The target is a helix-turn-helix transcriptional regulator from Clostridioides: MKRGEKMNDIKRHKLYELRHKLGITQKNVAENAKISRSSYSLIESGRRNPSVTVAINISKALNVSLEDAFPDEIFFGKNVAI

The starting binder is a nanobody (VHH): QVQLQESGGGLVQAGGSLRLSCAASGTIFSPSVMGWYRQAPGKEREFVAAIFSDGSTNYADSVKGRFTISRDNAKNTVYLQMNSLKPEDTAVYYCAVRVPTGDPDFYDLYWGQGTQVTVSS

Modelled complex:
């Protein structure tokens, strides 16, 4: 993360809310989703887009459906190929 | 990097047809999903149609039976054939593409600049 980053880095606000409601860390979610903490941080901030598999695993780690964790994700839906 | 060039928008009377095109260029055109979203003034962007790497398609209920998505792999181009157009179809139509990255944790998303479709009654 370089100096001068835009003020609001939390682009996936739903992920932030869900994680804080459970009282767990980014590291905890990342471990359960089988990705690095840095990858999870990039996804939660909106800087990177998760693959479908990673998105499913994050949703499971947060105890919600894919649609609840990623309500506005582009081309997520039935029959999405990885 | 992938660049998307949309074409085929315009003004058409209700009941008419238009064919949108989206030509992809770049080092690798490696499609997992290609498709279209649209946004009318004052409304949220909405899904229209997608075509997946296995050739399967998905459509919004509002366009099923009227719109057909297809692709020409030789030209790296995706098309949206829009028939029986209604004033409610008036929107800016955006092409979007999901491509795999070198990291299986992520995908990259590319958008076109949009093309205006206006359907007059």
């Amino acid at each position: 993360m370089k100096r001068g980053e835009k003020m609001n880095d939390i682009k996936r606000h739903k992920l932030y809310e869900l994680r804080h409601k459970l009282g767990i860390t980014q590291k905890n979610v990342a471990e359960n989703a089988k990705i690095s903490r840095s990858s999870y941080s990039l996804i939660e901030s909106g800087r990177r887009n998760p693959s479908v598999t990673v998105a499913i695993n994050i949703s499971k780690a947060l105890n919600v459906s894919l649609e609840d964790a990623f309500p506005d994700e582009i081309f997520f839906g039935k029959n999405v190929a990885i | 990097q992938v660049q998307l060039q949309e074409s085929g928008g315009g003004l058409v009377q209700a009941g008419g047809s238009l064919r949108l095109s989206c030509a992809a260029s770049g080092t690798i055109f490696s499609p997992s999903v290609m498709g279209w979203y649209r946004q009318a003034p004052g409304k949220e962007r909405e899904f229209v149609a997608a075509i997946f790497s296995d050739g399967s398609t998905n459509y919004a209920d509002s366009v099923k039976g009227r719109f057909t998505i297809s692709r020409d792999n030789a030209k790296n181009t995706v098309y949206l054939q829009m028939n029986s157009l209604k004033p409610e179809d008036t929107a800016v139509y955006y092409c979007a593409v999901r491509v795999p990255t070198g990291d299986p944790d992520f995908y990259d998303l590319y958008w076109g600049q949009g093309t205006q479709v206006t359907v007059s009654s």

In the starting model, the binder's CDR3 loop lies along target residues R48 to S51, pairing backbone to backbone with N49 and S51 and reaching the nearby I35, S39, I43 and V54. Binder Y37, L109 and W111 gather around target I74, while binder R98 rests against target F76. Residues are numbered sequentially along each chain, not by an antibody scheme. Every structure and every effect on binding described here is a computed prediction, not a measurement.

The first variant, S56→E + T101→V + F106→V, ranks far lower than the starting design, which remains the running best. Binder F106 originally lies against target S39, I43 and R48, whereas S56 and T101 make little or no contact. The variant has no dependable pose. Losing the large aromatic ring is a plausible cause, although the edits are not tested separately.

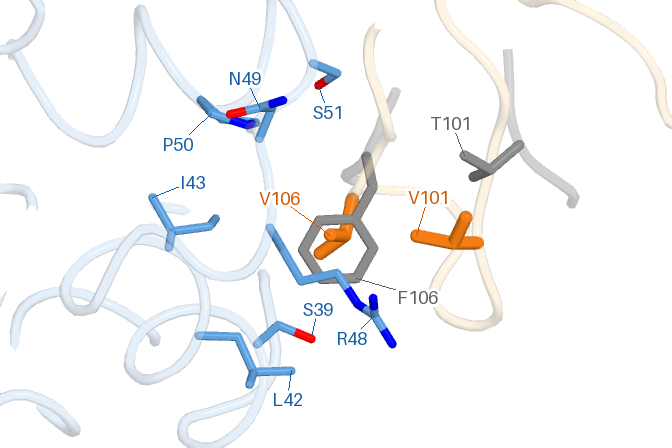
Binder edits F106→V and T101→V near target S39, I43 and R48, with old side chains in gray, new ones in orange and target residues in blue. These views use one predicted model apiece and draw its polar contacts as dashes; the description keeps to bonds found in a majority of the models.

D105→S ranks lower and is dropped. The binder's aspartate touches target I35 and V54 and hydrogen-bonds to S39. Serine retains only the backbone bond to target S51, which suggests that it is too short to do the side chain's share of the work.

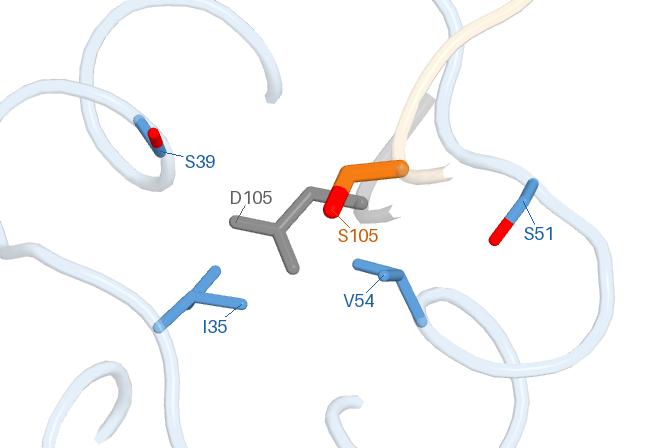
Binder edit D105→S beside target I35, S39, S51 and V54.

F29→S + V33→D + Y107→S ranks higher and becomes the running best. Binder position 29 stays clear of the target, while D33 reaches target F76, which valine did not. S107 gives up tyrosine's contact with target S51, keeps the backbone bond to N49 and adds a hydrogen bond to the P50 backbone. Elsewhere, binder R98 gains a salt bridge to target E73, and binder D105 leaves target V54. No single edit can be credited.

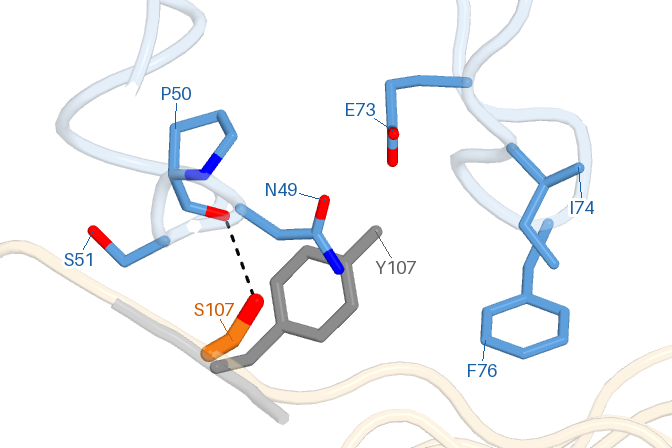
Binder edit Y107→S with target N49, P50 and S51.

R98→M ranks higher and is also carried forward. The binder's arginine had the salt bridge to target E73 and hydrogen bonds to the P50 and I74 backbones. Methionine surrenders these and settles against target F76. A flexible, nonpolar chain probably suits these greasy surroundings better than a charge that is costly to strip of water.

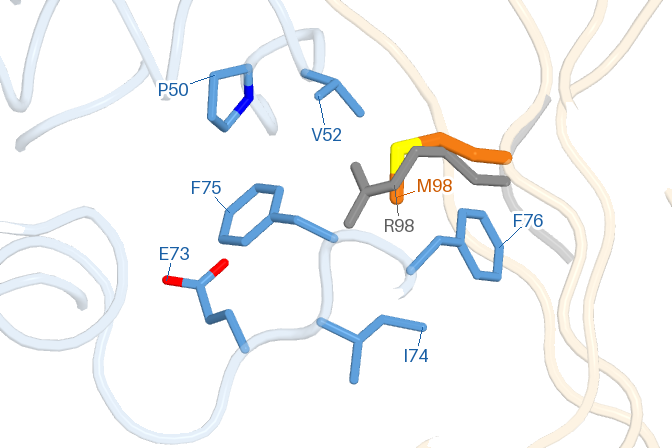
Binder edit R98→M among target P50, E73, I74 and F76.

A50→W + D105→R + S107→L ranks far lower and is discarded. In the running best, binder A50 touches target F76, D105 bonds to target S39 and S51, and S107 pairs with target N49. Every replacement is bulkier, and one reverses a charge. Crowding is a reasonable guess, but no reliable pose emerges to show it.

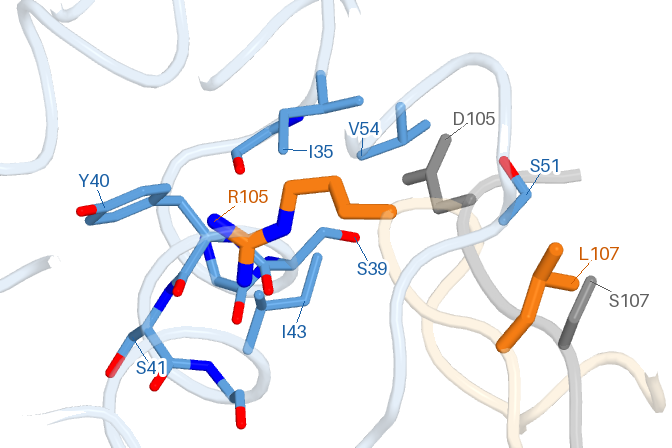
Binder edits D105→R and S107→L, overlaid on the earlier design's pose, near target I35, S39 and S51.

The running best also stays in place after G35→L + F106→E + S107→H, which ranks far lower. Binder G35 only grazes target F76, so leucine may lack room, and glutamate puts a charge where F106 covered target I43 and its neighbors. The model cannot place this variant with confidence, leaving the fate of position 107's backbone bond unknown.

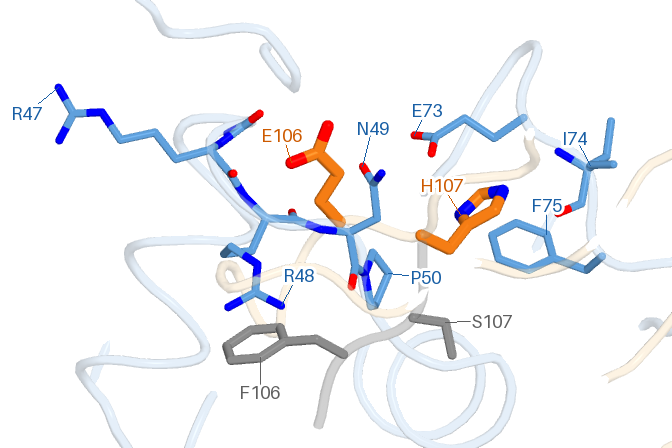
Binder edits F106→E and S107→H, overlaid on the earlier design's pose, near target R48, N49 and P50.

A96→K ranks lower and is not kept. Like alanine, the lysine touches target F76, and it adds a hydrogen bond to the target's E73 backbone. However, binder Y37 and W111 both lose hold of target I74. The new polar contact apparently fails to repay the disturbed hydrophobic packing.

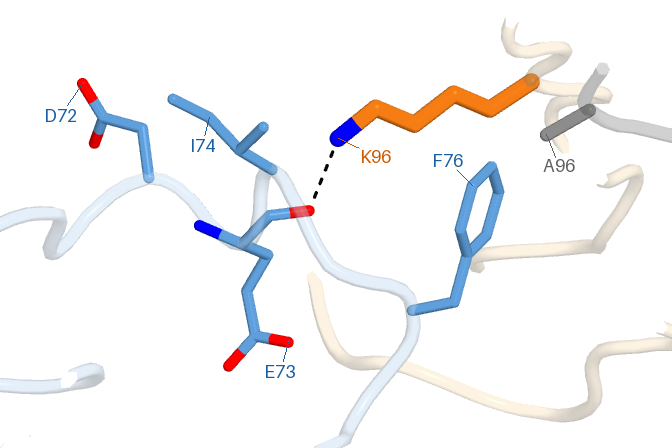
Binder edit A96→K beside target E73, I74 and F76.

With D33→L + G35→H + N58→G, the design ranks far lower, and the edits are set aside. Glycine cannot reproduce the hydrogen bonds from binder N58 to the backbone of target F76 and G77. The pose shifts, L33 and H35 merely brush target F75 and I74 respectively, and binder Y37 and A50 lose F76. Y37 bonds to the I74 backbone instead, but the seat around F76 seems to have come apart.

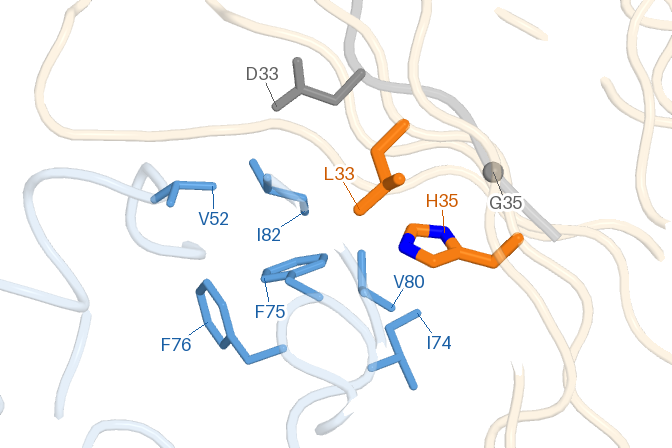
Binder edits D33→L and G35→H near target I74, F75 and F76.

F52→Y + N58→D + S107→G likewise ranks far lower and is dropped. Binder Y52 keeps target F76 and trades K78 for contact and a hydrogen bond with G77, while G107 preserves the backbone pairing with target N49. D58 loses asparagine's hydrogen bonds, perhaps because aspartate has no side-chain donor. Binder F47 also leaves target F76, and binder Y37 loses its bond to that residue's backbone.

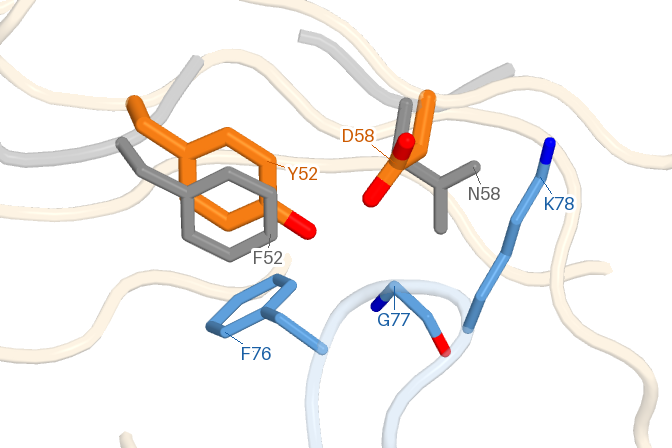
Binder edits F52→Y and N58→D beside target F76, G77 and K78.

D33→W + F52→M + D105→S ranks far lower, so the running best is unchanged. In a shifted pose, binder W33 meets target I74 instead of F76, and M52 lets go of target F76 and K78, just skimming V52. Binder Y37 and F47 lose F76 too, though N58 gains packing against target G77 and K78. S105 again holds only its backbone bond, so an edit already unfavorable alone is combined with a dislodged F76.

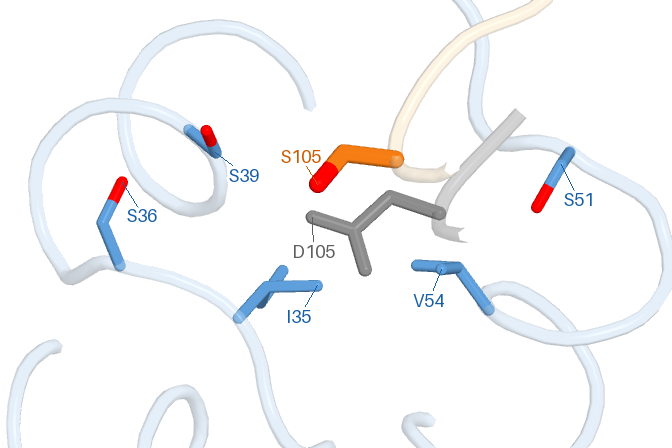
Binder edit D105→S near target I35, S39 and S51.

P104→H + S107→H + D108→Q ranks lower and is not adopted. Binder H107 keeps the backbone pairing with target N49, packs against it and bonds to the P50 backbone. H104, however, loses proline's backbone bond to target S51, binder D105 no longer packs against target S39, and Q108 gives up a faint contact with target R48. Loosening at S51 and S39 may outweigh the new contacts from binder M98 to target I74 and binder F106 to target L42.

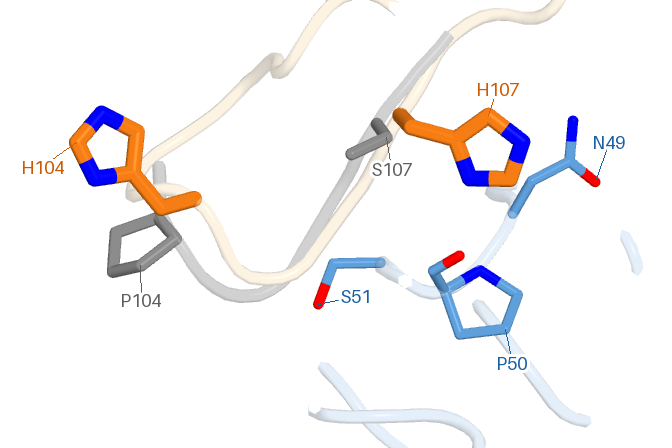
Binder edits S107→H and P104→H along target N49, P50 and S51.

D33→Y + D105→T + D108→Q ranks far lower and is discarded, with no trustworthy pose. Q108 was compatible with a pose in the previous variant, so suspicion falls more on the larger residue beside target F76 and the missing aspartate beside target S39.

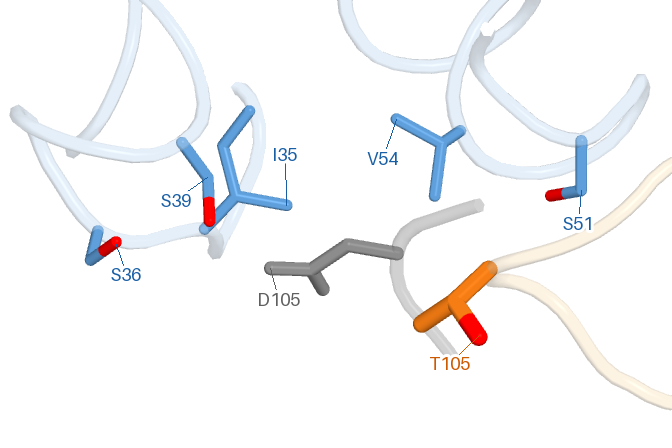
Binder edit D105→T near target I35, S39 and S51.

T101→P + D105→Y + F106→W also ranks far lower and is left behind. Binder T101 scarcely meets target R48, but D105 and F106 together cover target I35, S39 and I43. Enlarging both may overfill this surface, and proline may constrain the loop. The pose is too uncertain to distinguish these explanations.

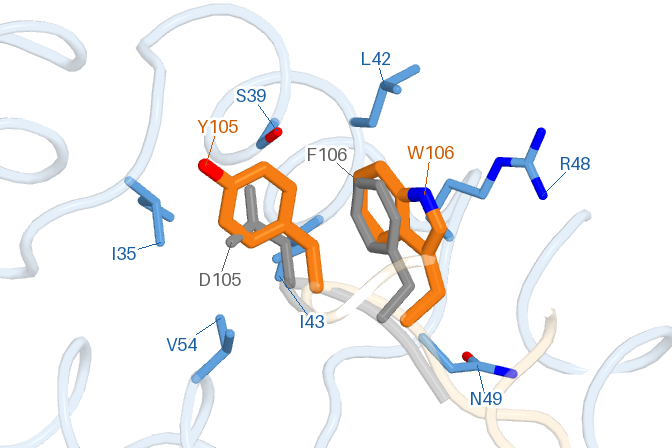
Binder edits D105→Y and F106→W near target I35, S39, I43 and R48.

P104→H + F106→V + L109→N ranks far lower and is not retained. It alters the binder residues that meet target S51, I43 and I74, respectively, and yields no convincing pose. Since H104 allowed a pose earlier, the loss of nonpolar surface at 106 and 109 is the likelier cause.

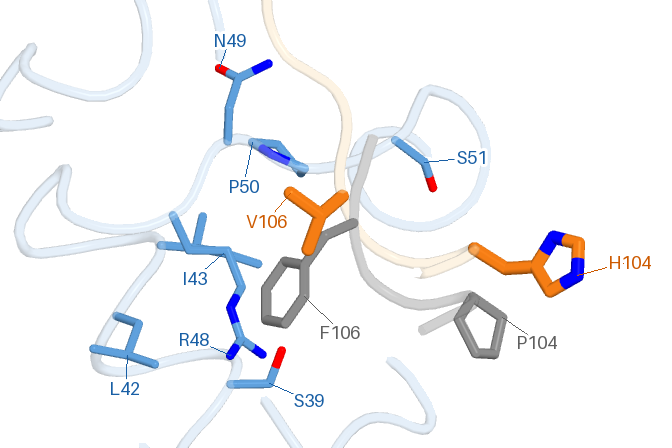
Binder edits F106→V and P104→H near target I43, R48 and S51.

P100→S + T101→N + P104→A ranks higher and becomes the running best. Locally, little changes: binder S100 stays off the target, N101 grazes target R48, and A104 keeps the backbone bond to target S51. The gains lie elsewhere, as binder M98 reaches target V52 and binder F106 reaches target L42. Removing the prolines may let the loop settle more closely, though the edits' separate effects are unknown.

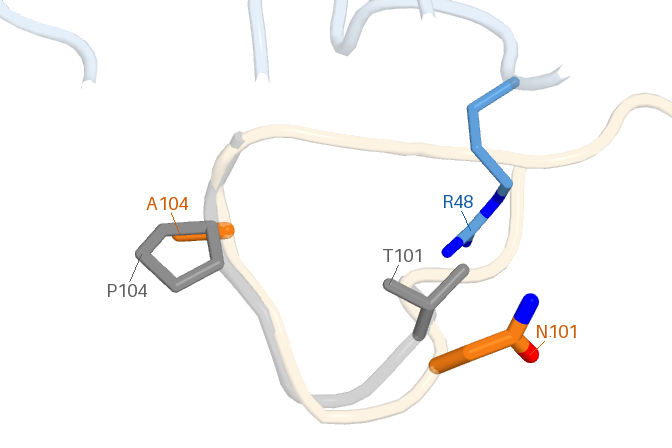
Binder edits P104→A and T101→N with target R48.

M98→L + S100→P + S107→Y ranks far lower and is dropped. Binder M98 spans target V52, I74 and F76, but the shorter, branched leucine reaches only F76. The restored P100 makes no contact, and the restored Y107 exchanges the bond to target P50 for packing against S51. Binder D105 shifts its packing from target S39 to V54, and binder F106 leaves target N49, consistent with a less favorable seating of the loop.

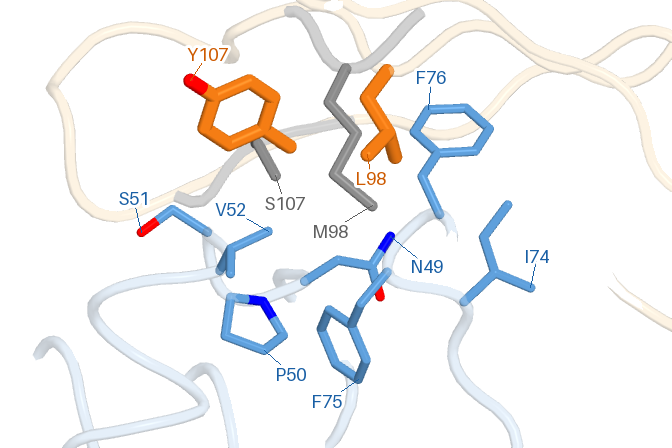
Binder edits S107→Y and M98→L near target P50, S51, V52, I74 and F76.

The best design overall carries F29→S + V33→D + R98→M + P100→S + T101→N + P104→A + Y107→S. It ranks far higher than the start and has a confidently predicted interface. Its sequence is: QVQLQESGGGLVQAGGSLRLSCAASGTISSPSDMGWYRQAPGKEREFVAAIFSDGSTNYADSVKGRFTISRDNAKNTVYLQMNSLKPEDTAVYYCAVMVSNGDADFSDLYWGQGTQVTVSS

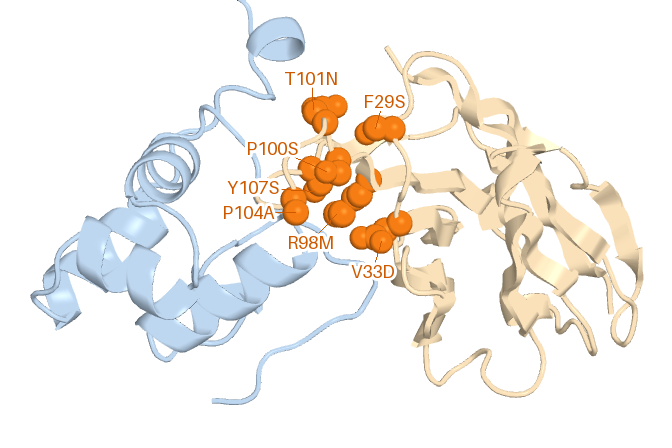
The final complex, with the target in pale blue, the binder in pale orange and side chains that differ from the start as orange spheres.

The predictions favor a binder that holds two parts of this target. At the target's I74 to K78 loop, binder D33, Y37, F47, A50, F52 and A96 surround F76, with aromatic walls and small residues at 50 and 96. Binder N58 supplies an amide for the target backbone, while L109 and W111 offer nonpolar surface to I74. Position 98 does best with a flexible, uncharged methionine, the only gain traced to a single edit.

Along the target's R48 to S51 stretch and the adjacent helix, the models favor backbone hydrogen bonds from binder positions 104, 105 and 107. They prefer aspartate at 105 for target S39, phenylalanine at 106 for target L42, I43 and R48, and small residues at 104 and 107, in a loop without the prolines at 100 and 104. They disfavor lysine at 96 and serine at 105. More tentatively, since these edits came in groups, they argue against bulk at 33, 35 and 50 and against replacing F52, N58 or F106.